Editing a minibinder against a DUF4160 domain-containing protein

The starting design is a 90-residue minibinder that rests its third helix and nearby loops against a DUF4160 domain-containing protein from Alphaproteobacteria.

Target sequence: MPTVLTIRNIRVAIYTNDHPPPHVHALKGNQAEARFKLNCPEGPVELWDHEGFRLSELNEISAAITDHLGDICRKWREIHG

Starting binder: MTLEEALKEVEALLKKYEGDGKKAIAAMKPVFKASAKDAKEKGKGQSPDDPTTIAGLVTEANIILMMYNAEPDKHAKRLLTLFRKIVALA

Folding the sequences together gives this model.
């Protein structure tokens, strides 16, 4: 479960037992989770679902994923491709 | 673009793409971006998690713009509602 970003106590990871389309999981302990579709290689990042996050946190996570999208898309392909 | 101008554009886009929420949301995204400076100024100092404020409503609008494949017709209508609330508070 490779971590691709960390924002304070929020971890963004690629699950190795996952399947297409390219996506990542954002986790805040056991309290919050969200799934973001990458739409590799160019985006735009899409929010699939979320539970437990504040909206400002979702904004921050999506901006961080967007800023690193190329690297995250390459990592996803390395793991699943 | 001012928030009032953006609202007029969003109203027109929802009407133009009625029944096609994905296209509506895609067309509304540049309008939202074009009005972002006015929204930031009008919401200055407000909490982005307070749904009674411009800052909170803008935050929700941005999240909805990312969920355009989930219930797109519902989300396109919510975007119009959010813009109406934002302009009413401005």
């Amino acid at each position: 479960m490779p971590t691709v970003l960390t924002i304070r106590n929020i971890r963004v990871a690629i699950y190795t037992n996952d399947h297409p389309p390219p996506h990542v999981h954002a986790l805040k302990g056991n309290q919050a989770e969200a799934r973001f579709k990458l739409n590799c290689p160019e985006g735009p990042v899409e929010l699939w679902d979320h539970e437990g996050f504040r909206l400002s946190e979702l904004n921050e996570i999506s901006a961080a994923i967007t800023d690193h999208l190329g690297d995250i898309c390459r990592k996803w392909r390395e793991i699943h491709g | 673009m001012t928030l009032e101008e953006a609202l007029k554009e969003v109203e027109a886009l929802l009407k133009k793409y009625e029944g096609d929420g994905k296209k509506a949301i895609a067309a509304m995204k540049p309008v939202f971006k074009a009005s972002a400076k006015d929204a930031k100024e009008k919401g200055k100092g407000q909490s982005p998690d307070d749904p009674t404020t411009i800052a909170g409503l803008v935050t929700e609008a941005n999240i909805i713009l990312m969920m355009y494949n989930a219930e797109p017709d519902k989300h396109a209508k919510r975007l119009l509602t959010l813009f109406r609330k934002i302009v009413a508070l401005a």

Binder helix 3 lies along a target helix bearing L55, L58, N59 and S62. The loop before it reaches target R54 and S56, and the loop after it meets a target strand at E46, L47 and H50. All structures and binding effects here come from computed models of the complex, not from measurements. Each mutant is made from and compared with the reference, the best design so far.

Problem: Binder P48 touches target S56, while binder M66 touches target S62 and shares a backbone hydrogen bond with target L47. What do P48->V and M66->A do together?

Solution: They are predicted to impair binding severely, and no reliable pose emerges. Alanine may leave a gap at the end of helix 3, though either edit could be responsible.

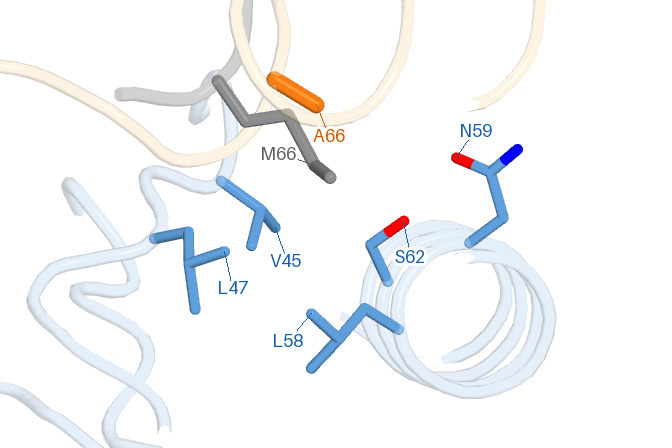
M66->A laid onto the reference pose, with the old side chain gray, the new one orange, and target V45, L47, L58, N59 and S62 blue. Here and below, any dashes link polar atoms that lie close in one sampled model; the description keeps to bonds found in a majority of the models.

Problem: What happens with M66->T alone, at the binder position beside target L47 and S62?

Solution: This mutant is far inferior by the score and cannot be placed with confidence. Short, branched threonine probably lacks the reach of methionine's flexible, nonpolar chain.

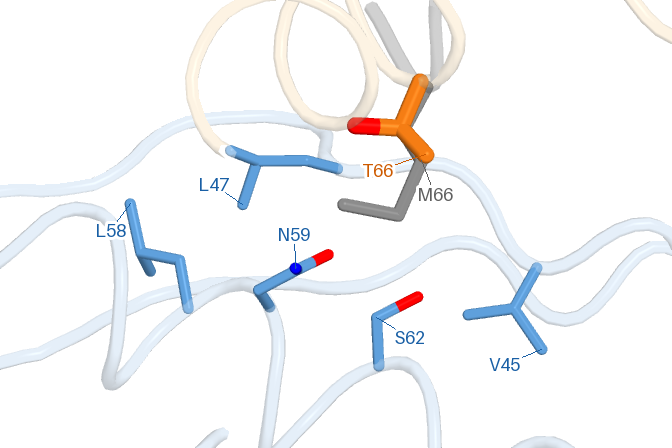
M66->T near target L47, L58, N59 and S62.

Problem: Binder N62 hydrogen-bonds to target N59, and binder I63 nestles against target L55, L58 and N59. How do N62->D and I63->R fare?

Solution: The pair is expected to reduce affinity sharply, and the pose becomes uncertain. Two new charges may be costly beside a leucine patch, but their effects cannot be separated.

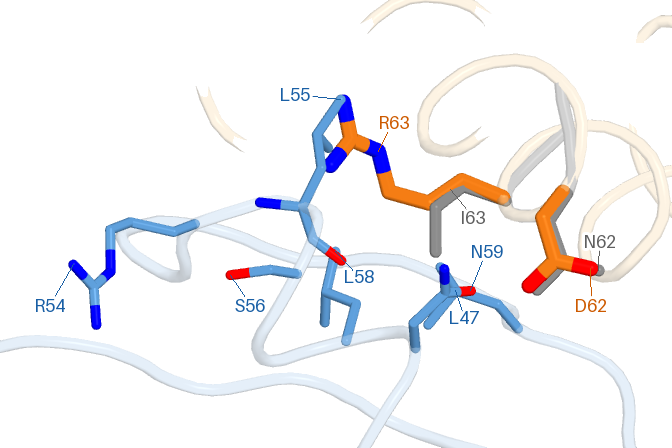
N62->D and I63->R laid onto the reference pose, near target L55, L58 and N59.

Problem: Binder E60 leans on target L55, and binder M67 on target L47 and H50. What follows from E60->S and M67->I?

Solution: Predicted binding is greatly diminished, with no dependable arrangement of the chains. Both replacements are shorter, so either might fall short of its neighbors.

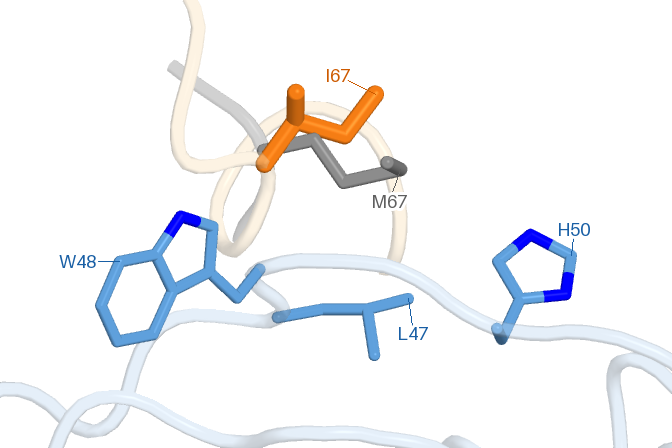
M67->I near target L47, W48 and H50.

Problem: Binder D49 touches target R54 and hydrogen-bonds to target S56, while binder Y68 rests on target E46. What about D49->W with Y68->I?

Solution: By the score, the mutant is far inferior. Its contacts are unresolved. Tryptophan cannot accept hydrogen bonds as aspartate does, a plausible cause, although Y68->I may contribute.

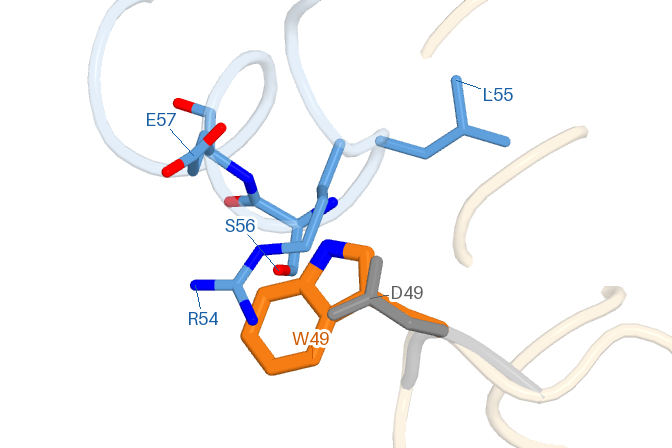
D49->W laid onto the reference pose, near target R54, L55 and S56.

Problem: Binder loop residues S47 and A90 make no lasting contact with the target. What do S47->D and A90->Q do?

Solution: They are predicted to improve binding, and this mutant becomes the reference. Neither new residue engages the target, so direct contacts do not explain the gain. Elsewhere, target L47 gains packing from binder M66 and a backbone hydrogen bond with binder Y68. Binder M67 leaves target H50, and binder N69 loses its hydrogen bond to target E46.

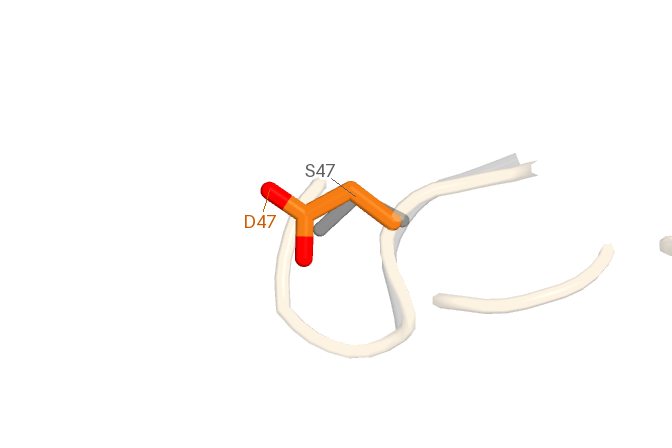
S47->D, with no target residue close enough to draw.

Problem: Binder I63 sits against target L55, L58 and N59. How does I63->L compare?

Solution: It is expected to reduce affinity greatly. Binder L63 keeps both target leucines but leaves target N59, and binder E60 parts from target L55. A new salt bridge to target R54 and a hydrogen bond to target N59 appear nonetheless. Leucine branches farther from the backbone, a shape that may fit this patch poorly.

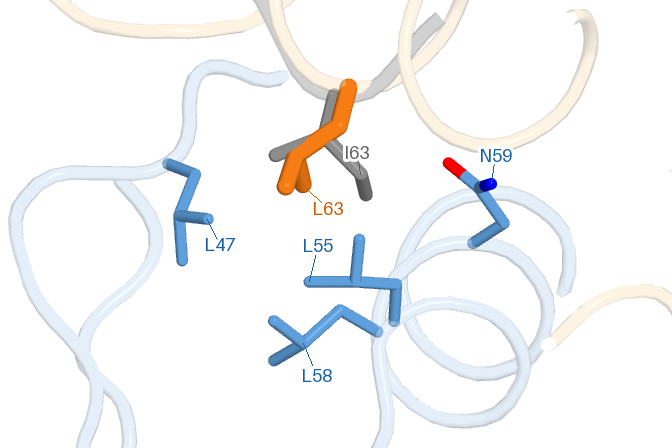
I63->L near target L47, L55, L58 and N59.

Problem: Binder T59 touches target L55, next to the patch that binder I63 covers. What comes of T59->S with I63->V?

Solution: The mutant is superior by the score, and both edits are carried forward. Binder S59 makes a backbone hydrogen bond to target N59, binder V63 retains target L55 and L58, and binder M66 adds target L58 and N59. Smaller side chains may let the helix settle better, though neither edit can be credited alone.

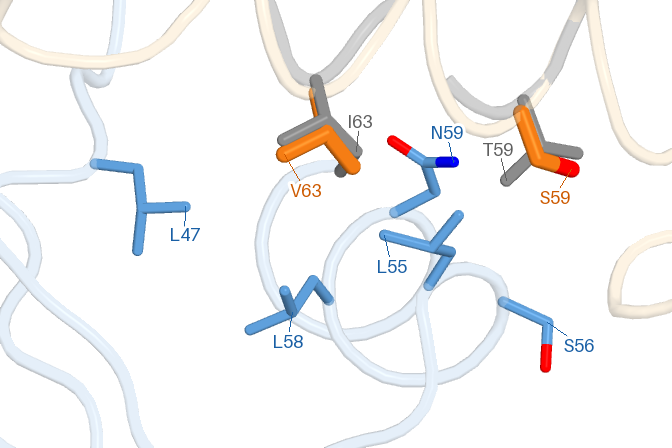
T59->S and I63->V near target L55, L58 and N59.

Problem: Binder M66 now lies among target L47, L58, N59 and S62. What is the effect of M66->K?

Solution: The edit is predicted to diminish binding drastically, leaving no trustworthy pose. Lysine has comparable reach, but its charge is probably unwelcome between leucines.

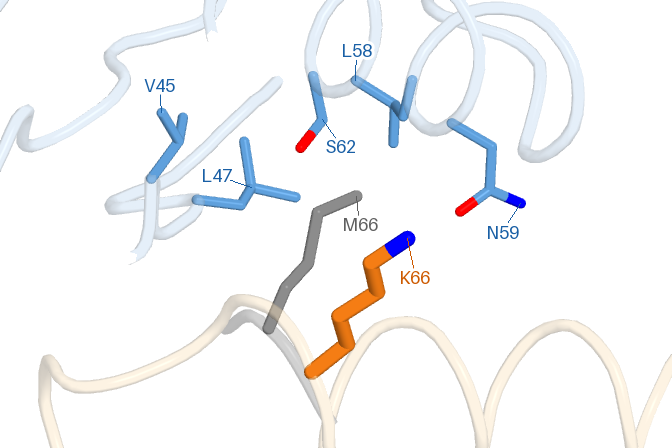
M66->K near target L47, L58, N59 and S62.

Problem: Binder D49 touches target R54 and hydrogen-bonds to target L55 and S56, while binder M66 occupies its site by target L47. How do D49->E and M66->W perform?

Solution: Expected affinity is much reduced, and the binder's placement is uncertain. Glutamate may overshoot its partners, tryptophan may be too bulky, or both.

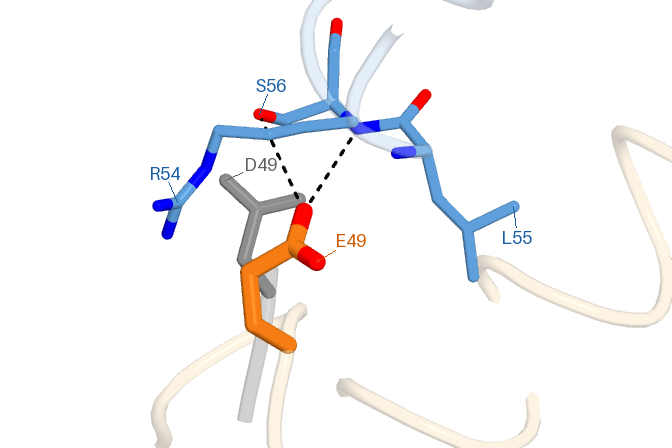
D49->E near target R54, L55 and S56.

Problem: Binder S59 has a backbone hydrogen bond to target N59, and binder M67 only grazes target L47. What results from S59->Y and M67->F?

Solution: The result is far inferior by the score, without a convincing pose. One or both aromatic rings may crowd the interface.

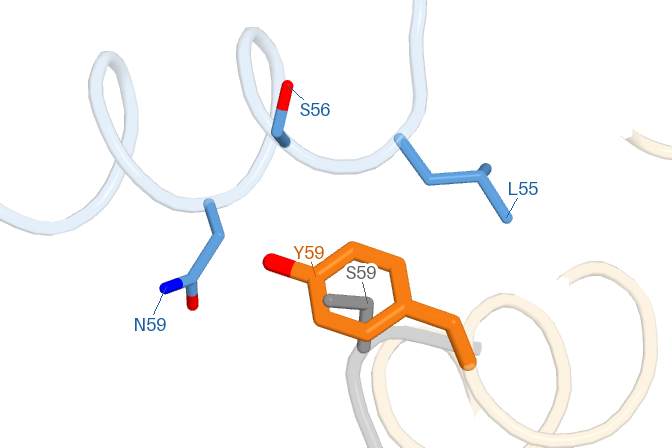
S59->Y near target L55, S56 and N59.

Problem: Binder D49 holds the target stretch from R54 to S56. What does D49->W do by itself?

Solution: It is predicted to impair binding heavily. No reliable complex is modelled, which suggests that this site needs a small hydrogen-bond acceptor and that this edit could account for the earlier loss alongside Y68->I.

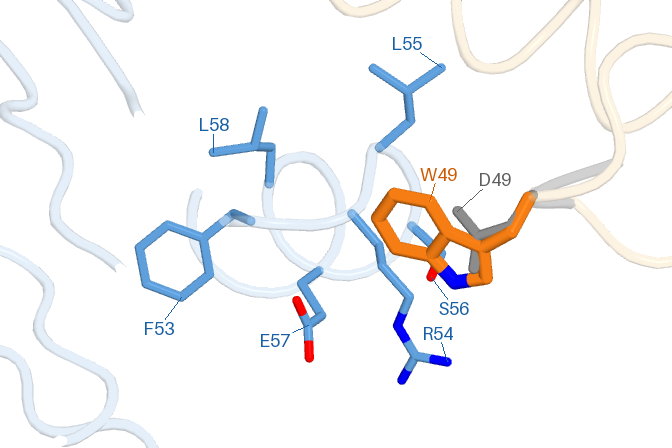
D49->W laid onto the reference pose, near target R54, L55 and S56.

Problem: Binder Y68 touches target W48 and shares a backbone hydrogen bond with target L47. What happens with Y68->P?

Solution: The edit is predicted to boost binding strongly and joins the reference. Binder P68 gives up both contacts and rests on target E46. Binder E60 also leaves target L55, and binder M66 leaves target L58 and N59. The contacts alone do not explain the gain; proline may stiffen the loop in a suitable shape.

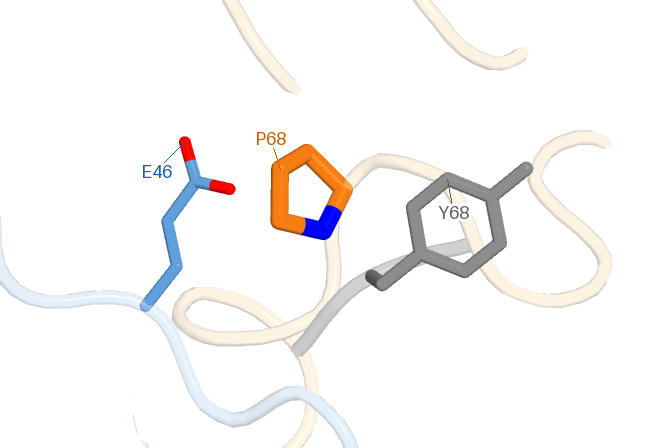
Y68->P near target E46, with the old binder laid onto the new pose.

Problem: Binder S59 hydrogen-bonds to target N59, and binder P68 meets target E46. How do S59->G and P68->K fare?

Solution: This mutant is inferior by the score. Binder G59 keeps the backbone hydrogen bond, while binder K68 trades target E46 for a backbone bond with target L47. Binder E60 and M66 regain the contacts they had before proline, so the loop may have slipped back to its earlier arrangement.

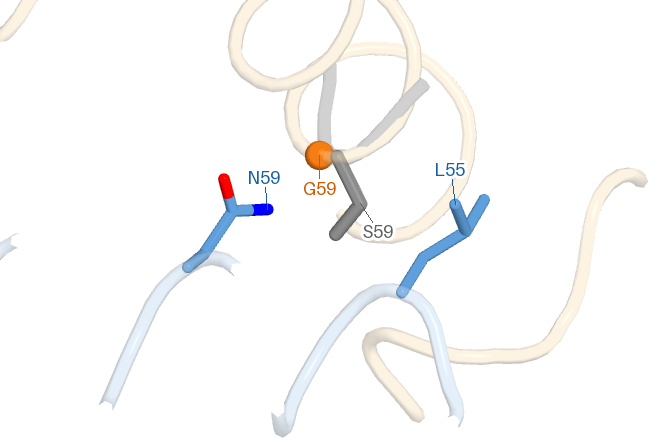
S59->G near target L55 and N59.

Problem: Binder D49 now forms a salt bridge with target R54 and hydrogen-bonds to the target's L55 and S56 backbone and S56 side chain. What does D49->Q change?

Solution: It is expected to reduce affinity steeply. Binder Q49 hydrogen-bonds to target R54 and S56, but the salt bridge and backbone bonds vanish. A short, negative side chain probably caps the start of the target helix better than a longer, neutral one.

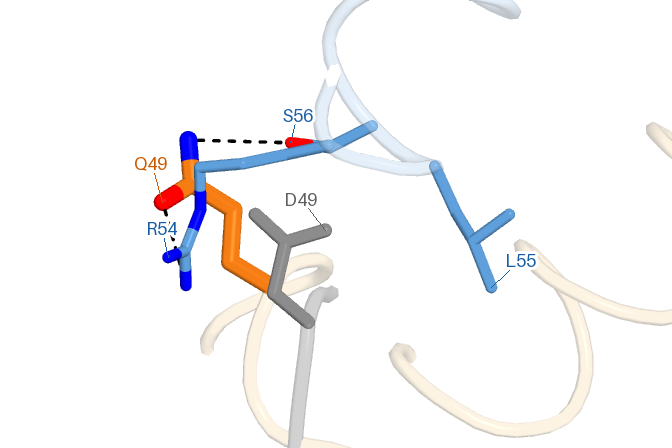
D49->Q near target R54, L55 and S56.

Problem: Binder S59 bonds to target N59, and binder N69 just brushes target E46. What about S59->N with N69->Y?

Solution: Predicted binding is badly impaired. Binder Y69 still hardly reaches target E46. The new asparagine adds a hydrogen bond to target N59, but binder N62 loses its own, and binder D49 loses packing against target S56. The two binder asparagines may compete, although neither edit is tested alone.

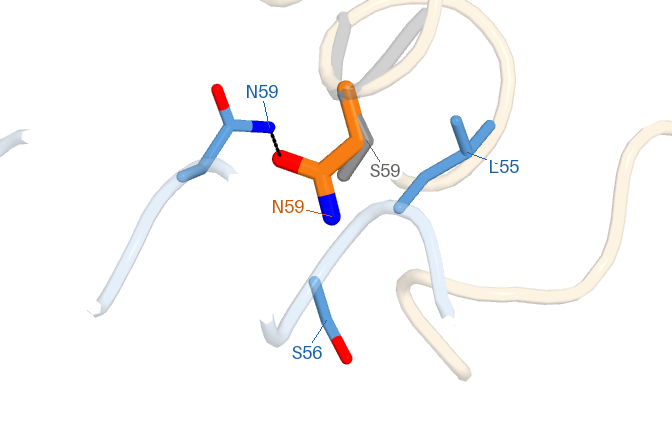
S59->N near target L55, S56 and N59.

Problem: What does S59->G do alone, given binder S59's backbone hydrogen bond to target N59?

Solution: The mutant is about level by the score, so the reference stays. The bond persists, and binder E60 regains target L55. Serine's side chain seems dispensable, which points to P68->K as the likely cause of the earlier paired loss.

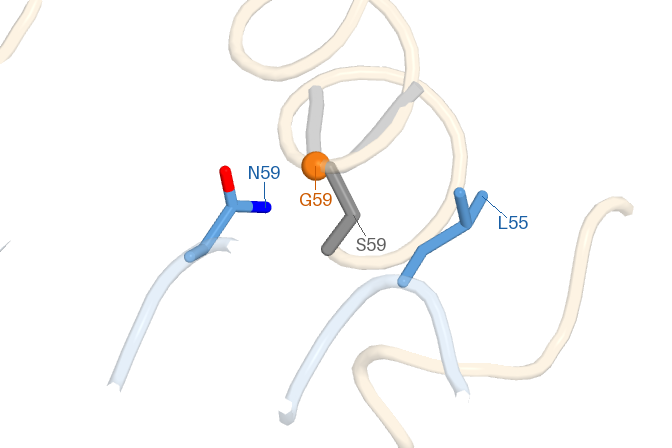
S59->G near target L55 and N59.

The best design carries S47->D, T59->S, I63->V, Y68->P and A90->Q. It is far superior to the start by the score, and its interface is modelled with confidence.

Final binder: MTLEEALKEVEALLKKYEGDGKKAIAAMKPVFKASAKDAKEKGKGQDPDDPTTIAGLVSEANVILMMPNAEPDKHAKRLLTLFRKIVALQ

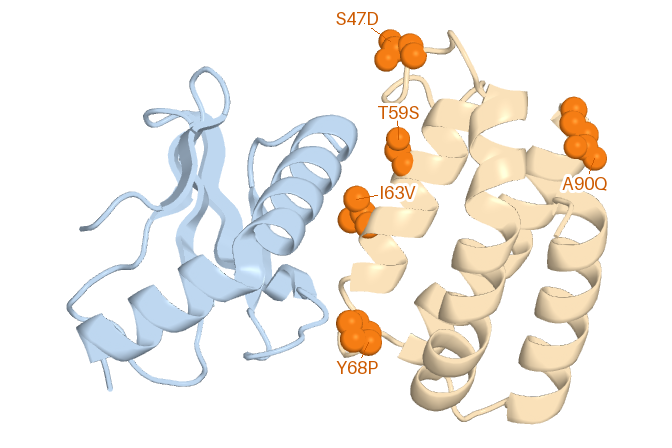
The final complex, with the target pale blue, the binder pale orange and side chains that differ from the start as orange spheres.

The predictions favor two anchors on the binder: D49, whose short acidic side chain engages target R54, L55 and S56, and M66, whose flexible nonpolar chain lies against target L47 and S62. Between them, they favor a small serine or glycine at binder position 59 and a beta-branched nonpolar residue such as valine at 63, facing target L55 and L58. Proline is preferred at binder position 68, beside target E46. Binder N62, bonded to target N59, and binder M67, against target L47 and H50, are reasonable to keep, though each is edited only in a pair.

On the binder, the predictions disfavor glutamine or tryptophan at 49, leucine at 63, and threonine or lysine at 66. Paired edits also caution against larger residues at 59, new charges at 62 and 63, and lysine at 68.